# Mutating a minibinder against a Helicobacter DUF3168 protein

The binder covers a surface formed by a strand, the N-terminal helix and a nearby loop of its target, a DUF3168 domain-containing protein from an unclassified Helicobacter. The structures and the direction of every binding change are computed, and no measurement confirms them.

Target, possibly one domain of the protein: MRISKLIQKFESIFKTLTPLSSPSLTQKGKYYVLEGVSKGQNQTFEADFKVLIAFNSLNKDMAAGLENLDLILQEIQNAQAPDSQTRIIFESLKLSSIHEGLFVYAIDLKMRIAQ

Starting binder, 93 residues: EERLIVEFELRSLDPDESPSAWRELARMAGGRASIEIDPRKNEPVIRAKFSAPGVSEALRAILALLEIVLRFFDGWRVRFRVVDERERRRRRR

A model of the two together, with the target as the first chain:
Amino acid sequence: MRISKLIQKFESIFKTLTPLSSPSLTQKGKYYVLEGVSKGQNQTFEADFKVLIAFNSLNKDMAAGLENLDLILQEIQNAQAPDSQTRIIFESLKLSSIHEGLFVYAIDLKMRIAQ
Amino acid sequence: EERLIVEFELRSLDPDESPSAWRELARMAGGRASIEIDPRKNEPVIRAKFSAPGVSEALRAILALLEIVLRFFDGWRVRFRVVDERERRRRRR
Repeated sequence: MRISKLIQKFESIFKTLTPLSSPSLTQKGKYYVLEGVSKGQNQTFEADFKVLIAFNSLNKDMAAGLENLDLILQEIQNAQAPDSQTRIIFESLKLSSIHEGLFVYAIDLKMRIAQ
Repeated sequence: EERLIVEFELRSLDPDESPSAWRELARMAGGRASIEIDPRKNEPVIRAKFSAPGVSEALRAILALLEIVLRFFDGWRVRFRVVDERERRRRRR
């Protein structure tokens, strides 16, 4: 399997996420970052993705940001076994940062693909 | 304009992995890589740092290195991180 297909597979599962274009978030949105890849000797690939949900600290924008977080969590729950070879594993959710009025929640996921 | 540092770490899951595969990867990382033994786990590790002008360029470089890893290694784990050089020091202990 080519490594670029791991990203394509992830994007096919989570169509509302945008790849992060800067290490510092300056705009609200829903993003993903590939943080690692491993391959077991049994041909199992595992990709480490981080999903970032960013919203402003203003009251009105915070409600919309939390709704986006709820929708992403529901997508993750629904996507745990998207096909016979693929598993999405939820690992954690945390508030990652508050920077310049931007709240950023981070969700750690693993995407495991069997031979 | 943006100065990004890519931190790349490769570990082999195969204890019989060829030393030549490790040297080839270090050579392709342009001399910025090191091969070392992790004293906590007693296993060989390649660590490399390099700069990139943006996130797209950093990801492209990471993917190129991963394609090389696929060619020379059978079981492996790669971690990578992209850090803005101007914004912060990391590690605090």

All mutations are in the binder. Each variant is made from the reference, the best design so far, and compared with it. The starting binder is the first reference.

## L4F+V55L+L70V

Q: L4 rests on target P23, V55 on target S21 and S22, and L70 on target I3 and F45. What does L4F+V55L+L70V do?

A: Predicted affinity decreases sharply, and the reference stays. The variant cannot be placed reliably on the target. All three side chains remain hydrophobic, so shape may be the problem, but no single mutation can be blamed.

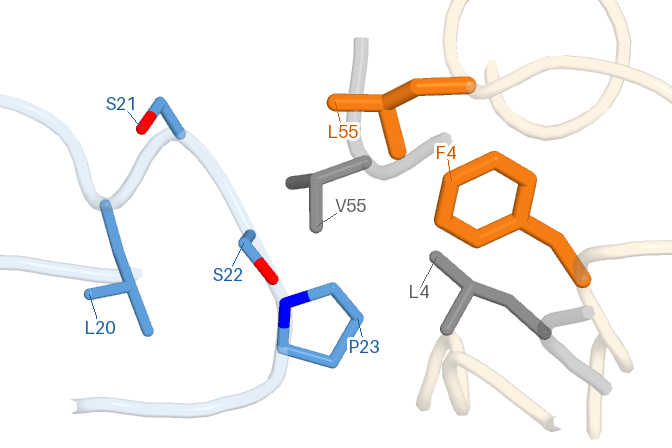
V55L and L4F beside target L20, S21, S22 and P23, with old side chains in gray, new ones in orange and target residues in blue. Here and below, any dashes link polar atoms that lie close in one sampled model; the text follows the consensus of the predictions, so the two can differ.

## D74E+R77Y+F80A

Q: D74 forms a salt bridge with target K39, and R77 touches target S38. F80 lies along target L34, E35 and G36, sharing a backbone hydrogen bond with E35. How does D74E+R77Y+F80A fare?

A: It is far less likely to bind, by the model, and is dropped. No dependable binding arrangement emerges. Removing the F80 ring plausibly leaves a gap, though the other mutations may contribute.

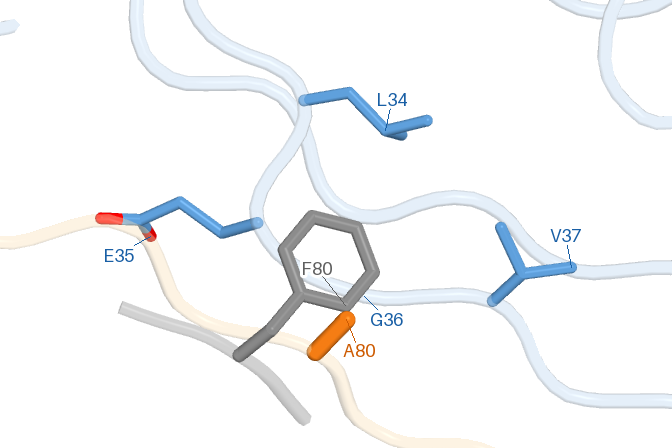
F80A beside target L34, E35, G36 and V37.

## F80Y

Q: What if F80Y alone adds a hydroxyl to the ring lying against target L34, E35 and G36?

A: The decrease in predicted affinity is large, so F80 stays. The binder's position becomes uncertain. The site may lack room for the hydroxyl, or a partner to hydrogen-bond with it.

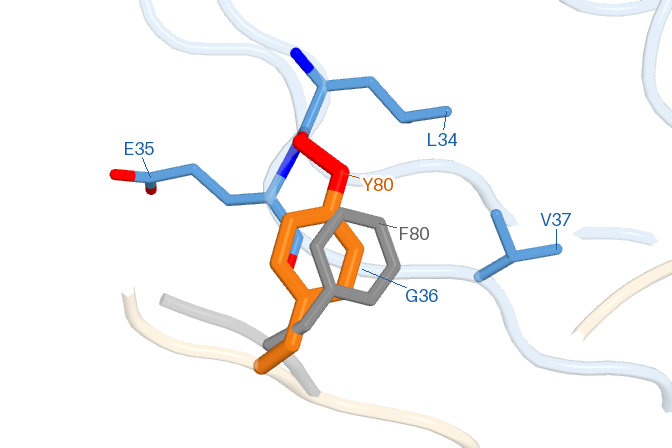
F80Y with target residues L34 through V37.

## L4I+V55R

Q: L4 and V55 meet the target loop at S21, S22 and P23. What follows from L4I+V55R?

A: Predicted affinity decreases, and neither mutation is kept. The modelled complex is too uncertain to show contacts. Arginine's charge may be costly to bury against this uncharged stretch, but isoleucine's different branching could also matter.

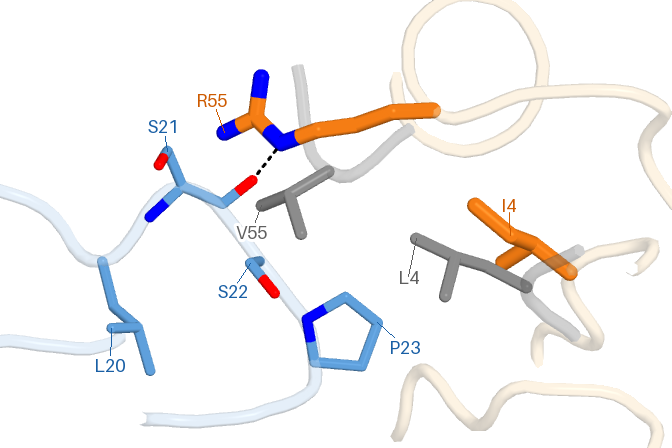
V55R and L4I near target L20, S21, S22 and P23.

## E67I

Q: E67, in the binder's second helix, only grazes target R2 and I3. What comes of E67I?

A: By the model, the variant is less likely to bind, and the reference stands. I67 finds no lasting target contact, while binder V55 loses target S22 and binder L70 loses target I3. An acid probably suits the neighborhood of the target's positive R2 better than a hydrophobic group does.

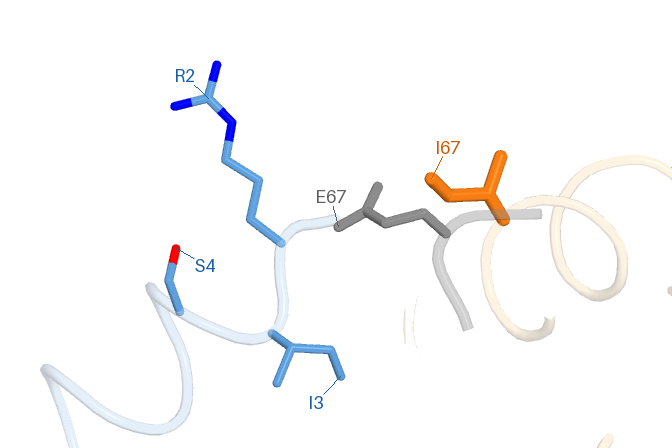
E67I beside target R2, I3 and S4.

## F80P

Q: F80 meets target L34 through G36 and bonds to the E35 backbone. How does F80P compare?

A: Predicted affinity decreases steeply, and proline is discarded. No reliable complex is found. Proline has no backbone NH to donate and fits strands poorly, so it probably disturbs strand pairing as well as removing the aromatic ring.

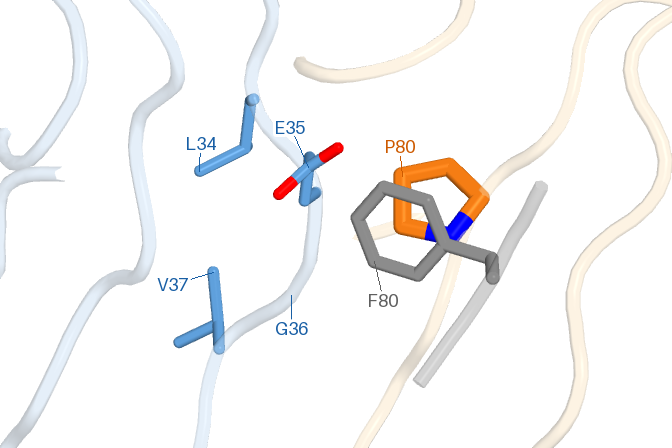
F80P against target L34, E35, G36 and V37.

## L63M+D74K+R79L

Q: L63 contacts target I3, D74 pairs with target K39, and R79 brushes target E35, G36 and D48. What is the effect of L63M+D74K+R79L?

A: Binding is much less likely, by the model, so the reference holds. The variant has no well-defined placement. D74K puts like charges together and R79L removes a positive charge near two target acids, either of which could hurt.

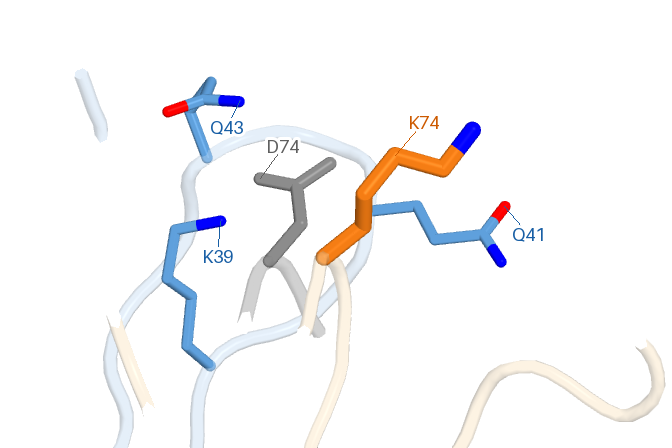
D74K near target K39, Q41 and Q43.

## F80A+D84H

Q: F80 covers target L34 through G36, and D84 touches target P23. What happens with F80A+D84H?

A: Predicted affinity again decreases greatly, and the pair is set aside. Its contacts cannot be assigned. Both variants containing F80A fare poorly, which suggests that alanine is too small here, although neither isolates it.

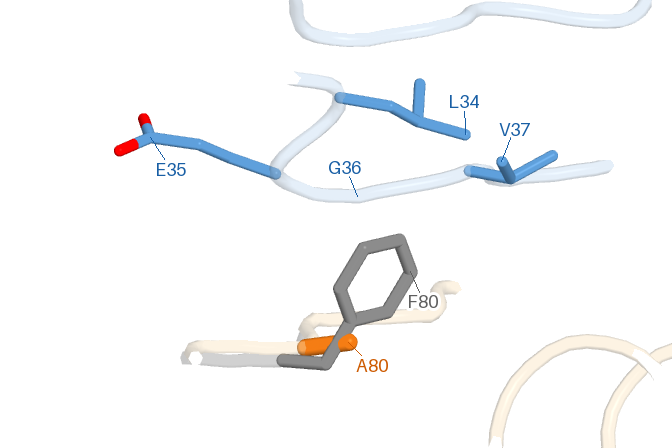
F80A, with the variant laid onto the earlier design's pose, beside target L34 through V37.

## E67K

Q: E67 sits lightly against target R2 and I3. What does reversing its charge with E67K do?

A: The variant is less likely to bind, by the model, and E67 remains. The docking is unreliable. Repulsion from target R2 is a reasonable inference, consistent with the cost of removing the acid in E67I.

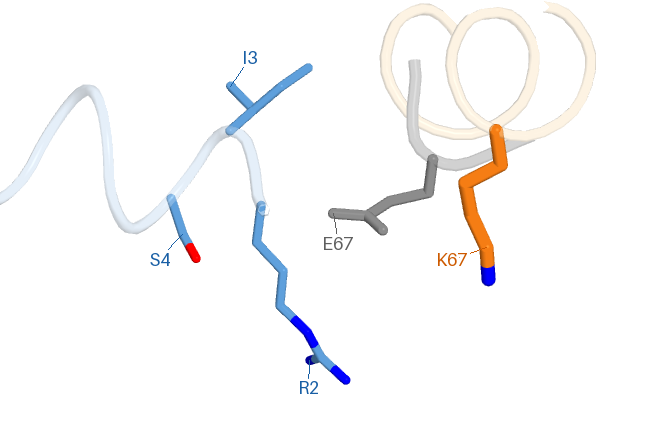
E67K facing target R2, I3 and S4.

## L13I+F73L+F80R

Q: Loop residues L13 and F73 skim target K39, L13 also skims target Q41, and F80 lies on target L34 through G36. Where does L13I+F73L+F80R lead?

A: It brings a large decrease in predicted affinity and is not retained. No trustworthy interface appears. Arginine in place of the nonpolar F80 ring is the likeliest cause, given the earlier results there, but the loop mutations cannot be excluded.

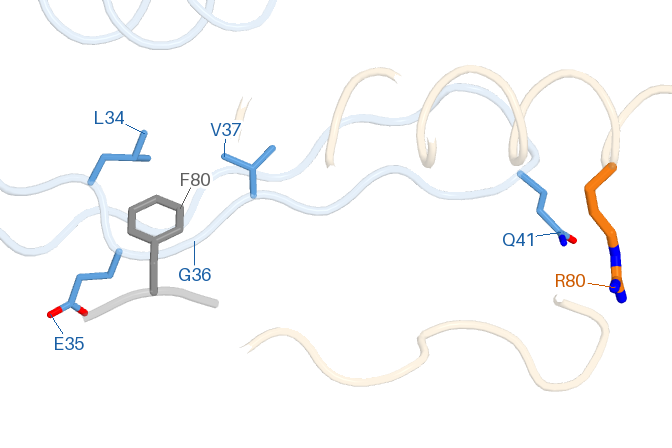
F80R, with the variant laid onto the earlier design's pose, near target L34 through V37 and Q41.

## E1M+V55M

Q: E1 has no regular contact with the target, while V55 touches target S21 and S22. What does E1M+V55M change?

A: Predicted affinity increases, and this variant becomes the reference. M55 keeps both serines and also reaches target L20, while M1 stays off the interface. Methionine's unbranched, uncharged chain may follow this loop better than the leucine or arginine tried earlier, though none of the three is tested alone.

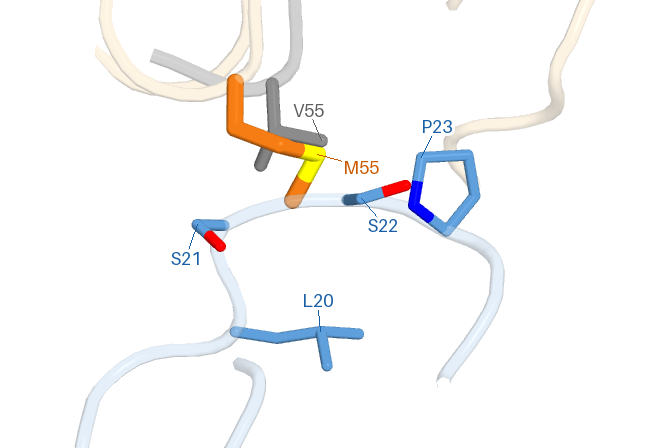
V55M beside target L20, S21, S22 and P23.

## L70D

Q: In this reference, L70 leans on target F45. How does L70D perform?

A: The model finds it more likely to bind, making it the new reference. D70 touches target I3 and K39 and forms a salt bridge with K39, while binder D74 loses its own bridge to that lysine. Binder W76 gains target I3, and binder L63 loses target I7. Position 70 probably offers a better place from which to pair with K39, an interaction unavailable to leucine or valine.

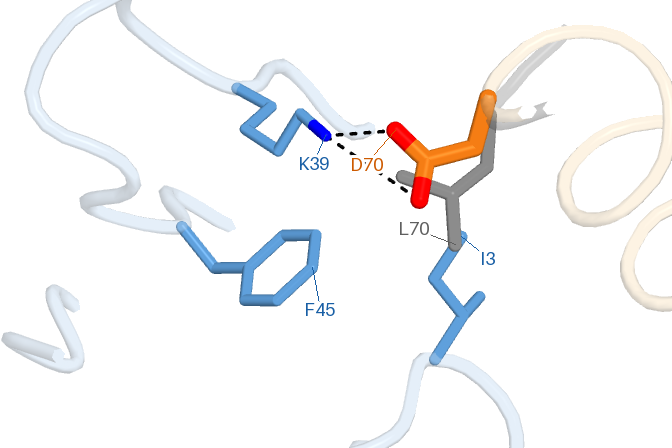
L70D among target I3, K39 and F45.

## L13M+R79H+F80L

Q: L13 grazes target K39 and Q41, R79 now has a salt bridge with target D48, and F80 still lines target L34 through G36. What results from L13M+R79H+F80L?

A: Predicted affinity decreases, leaving the reference unchanged. L80 preserves the contacts and backbone bond of F80, and M13 behaves like L13, but H79 loses the bridge and only brushes target E35 and G36. Binder M55 also slips off target S22 and P23, while binder L63 regains target I7. The lost charge pair may explain the decline, as may the smaller side chain at 80.

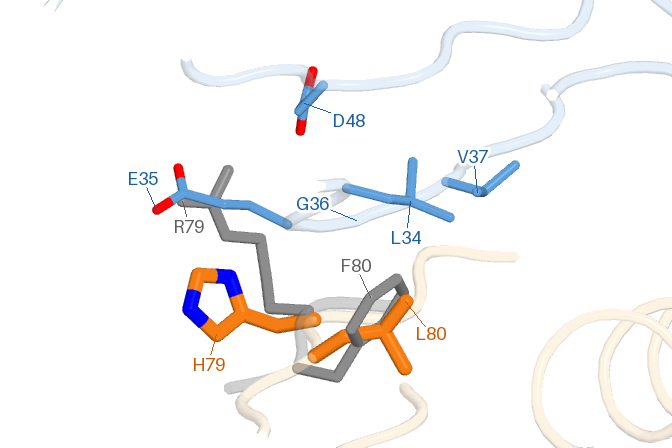
F80L and R79H with target L34 through V37 and D48.

## L4F+L13V+E67D

Q: L4 rests on target P23, L13 skims target K39 and Q41, and E67 now lies against target I3. What about L4F+L13V+E67D?

A: Predicted affinity is essentially unchanged, so the reference is kept. F4 still meets target P23, V13 falls out of steady contact, and D67 trades target I3 for a salt bridge with target R2. Binder R79 gains a bridge with target E35. Keeping an acid at 67 seems tolerable, but the added bridges bring no net benefit in this combination.

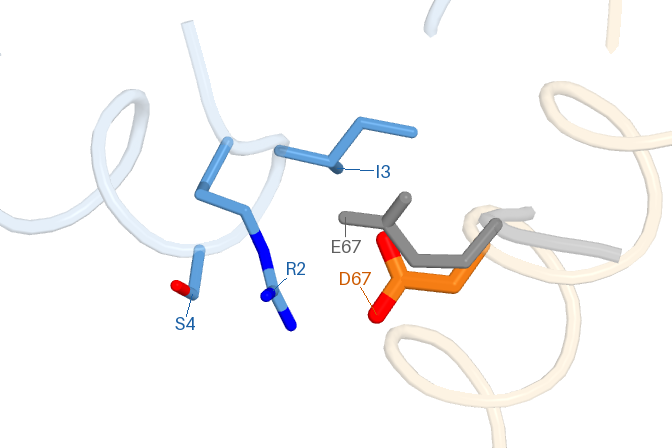
E67D next to target R2, I3 and S4.

## A33G+L59F+F72L

Q: L59 touches target I7, while binder A33 and F72 make no consistent target contact. How does A33G+L59F+F72L turn out?

A: Predicted affinity increases, and all three mutations enter the reference. F59 lies against target V33 and L34 instead of I7, while G33 and L72 remain off the interface. The ring plausibly covers this hydrophobic patch well, although the other two mutations could act through the binder's fold.

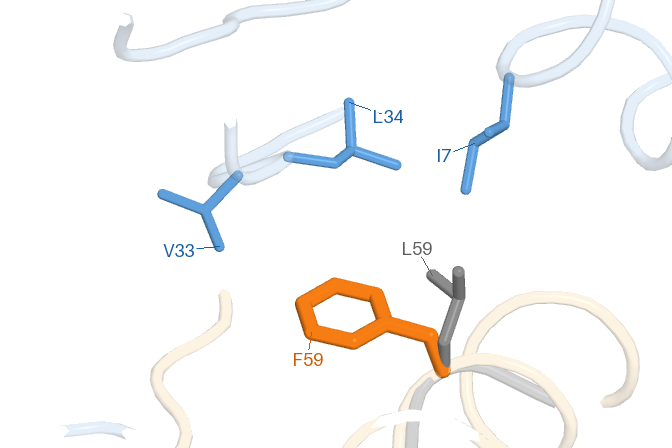
L59F near target I7, V33 and L34.

## M28E+K49S+L63F

Q: M28 and K49 lack stable target contacts, and L63 now only brushes target I3, I7 and L34. What does M28E+K49S+L63F do?

A: The variant is about as likely to bind, by the model, and the reference stays. F63 sits firmly on those three target residues, while E28 and S49 remain uninvolved. However, binder E67 loses its hydrogen bonds to the backbone of target I3 and S4, which may cancel the gain in packing.

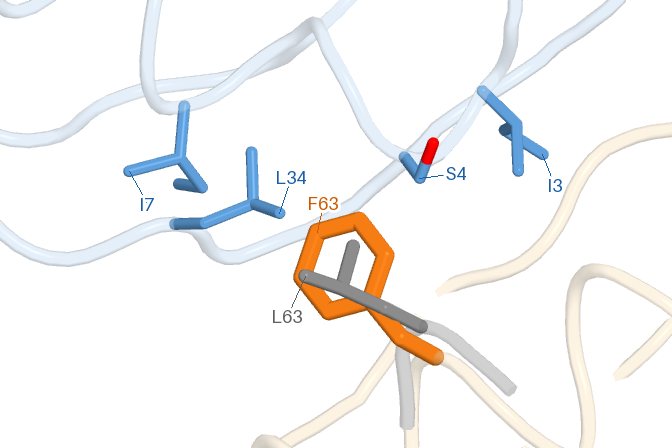
L63F beside target I3, S4, I7 and L34.

## The resulting design

The best design overall carries E1M+A33G+V55M+L59F+L70D+F72L. Its predicted affinity is far higher than that of the starting binder, and its interface is modelled with confidence.

Final binder: MERLIVEFELRSLDPDESPSAWRELARMAGGRGSIEIDPRKNEPVIRAKFSAPGMSEAFRAILALLEIVDRLFDGWRVRFRVVDERERRRRRR

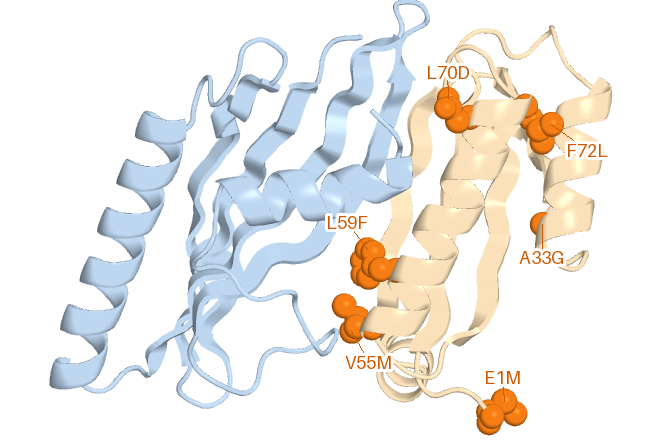
The whole final complex, with the target in pale blue, the binder in pale orange and side chains that differ from the start as orange spheres.

## What this target wants from a binder

The predictions favor a binder strand paired with the target's, with backbone hydrogen bonds from binder W76, V78 and F80 to target K39, V37 and E35, respectively. W76, never mutated here, spreads over target I3, V37, S38, K39 and F45. Position 80 does best with phenylalanine. Tyrosine and proline each cause large predicted losses there, and variants containing alanine, arginine or leucine also fall behind.

Around that strand, the model favors nonpolar side chains: M55 along target L20 through P23, F59 on target V33 and L34, L66 on target I3 and V37, and L4 on target P23. The support for M55 and F59 comes from combined mutations.

The favored charges complement the target's, with binder D70 pairing with target K39 and binder R79 with target D48. Position 67 prefers an acid near target R2, where glutamate can also bond to the backbone of target I3 and S4. The predictions argue against isoleucine or lysine at 67, and against added bulk that gains packing at the expense of existing hydrogen bonds.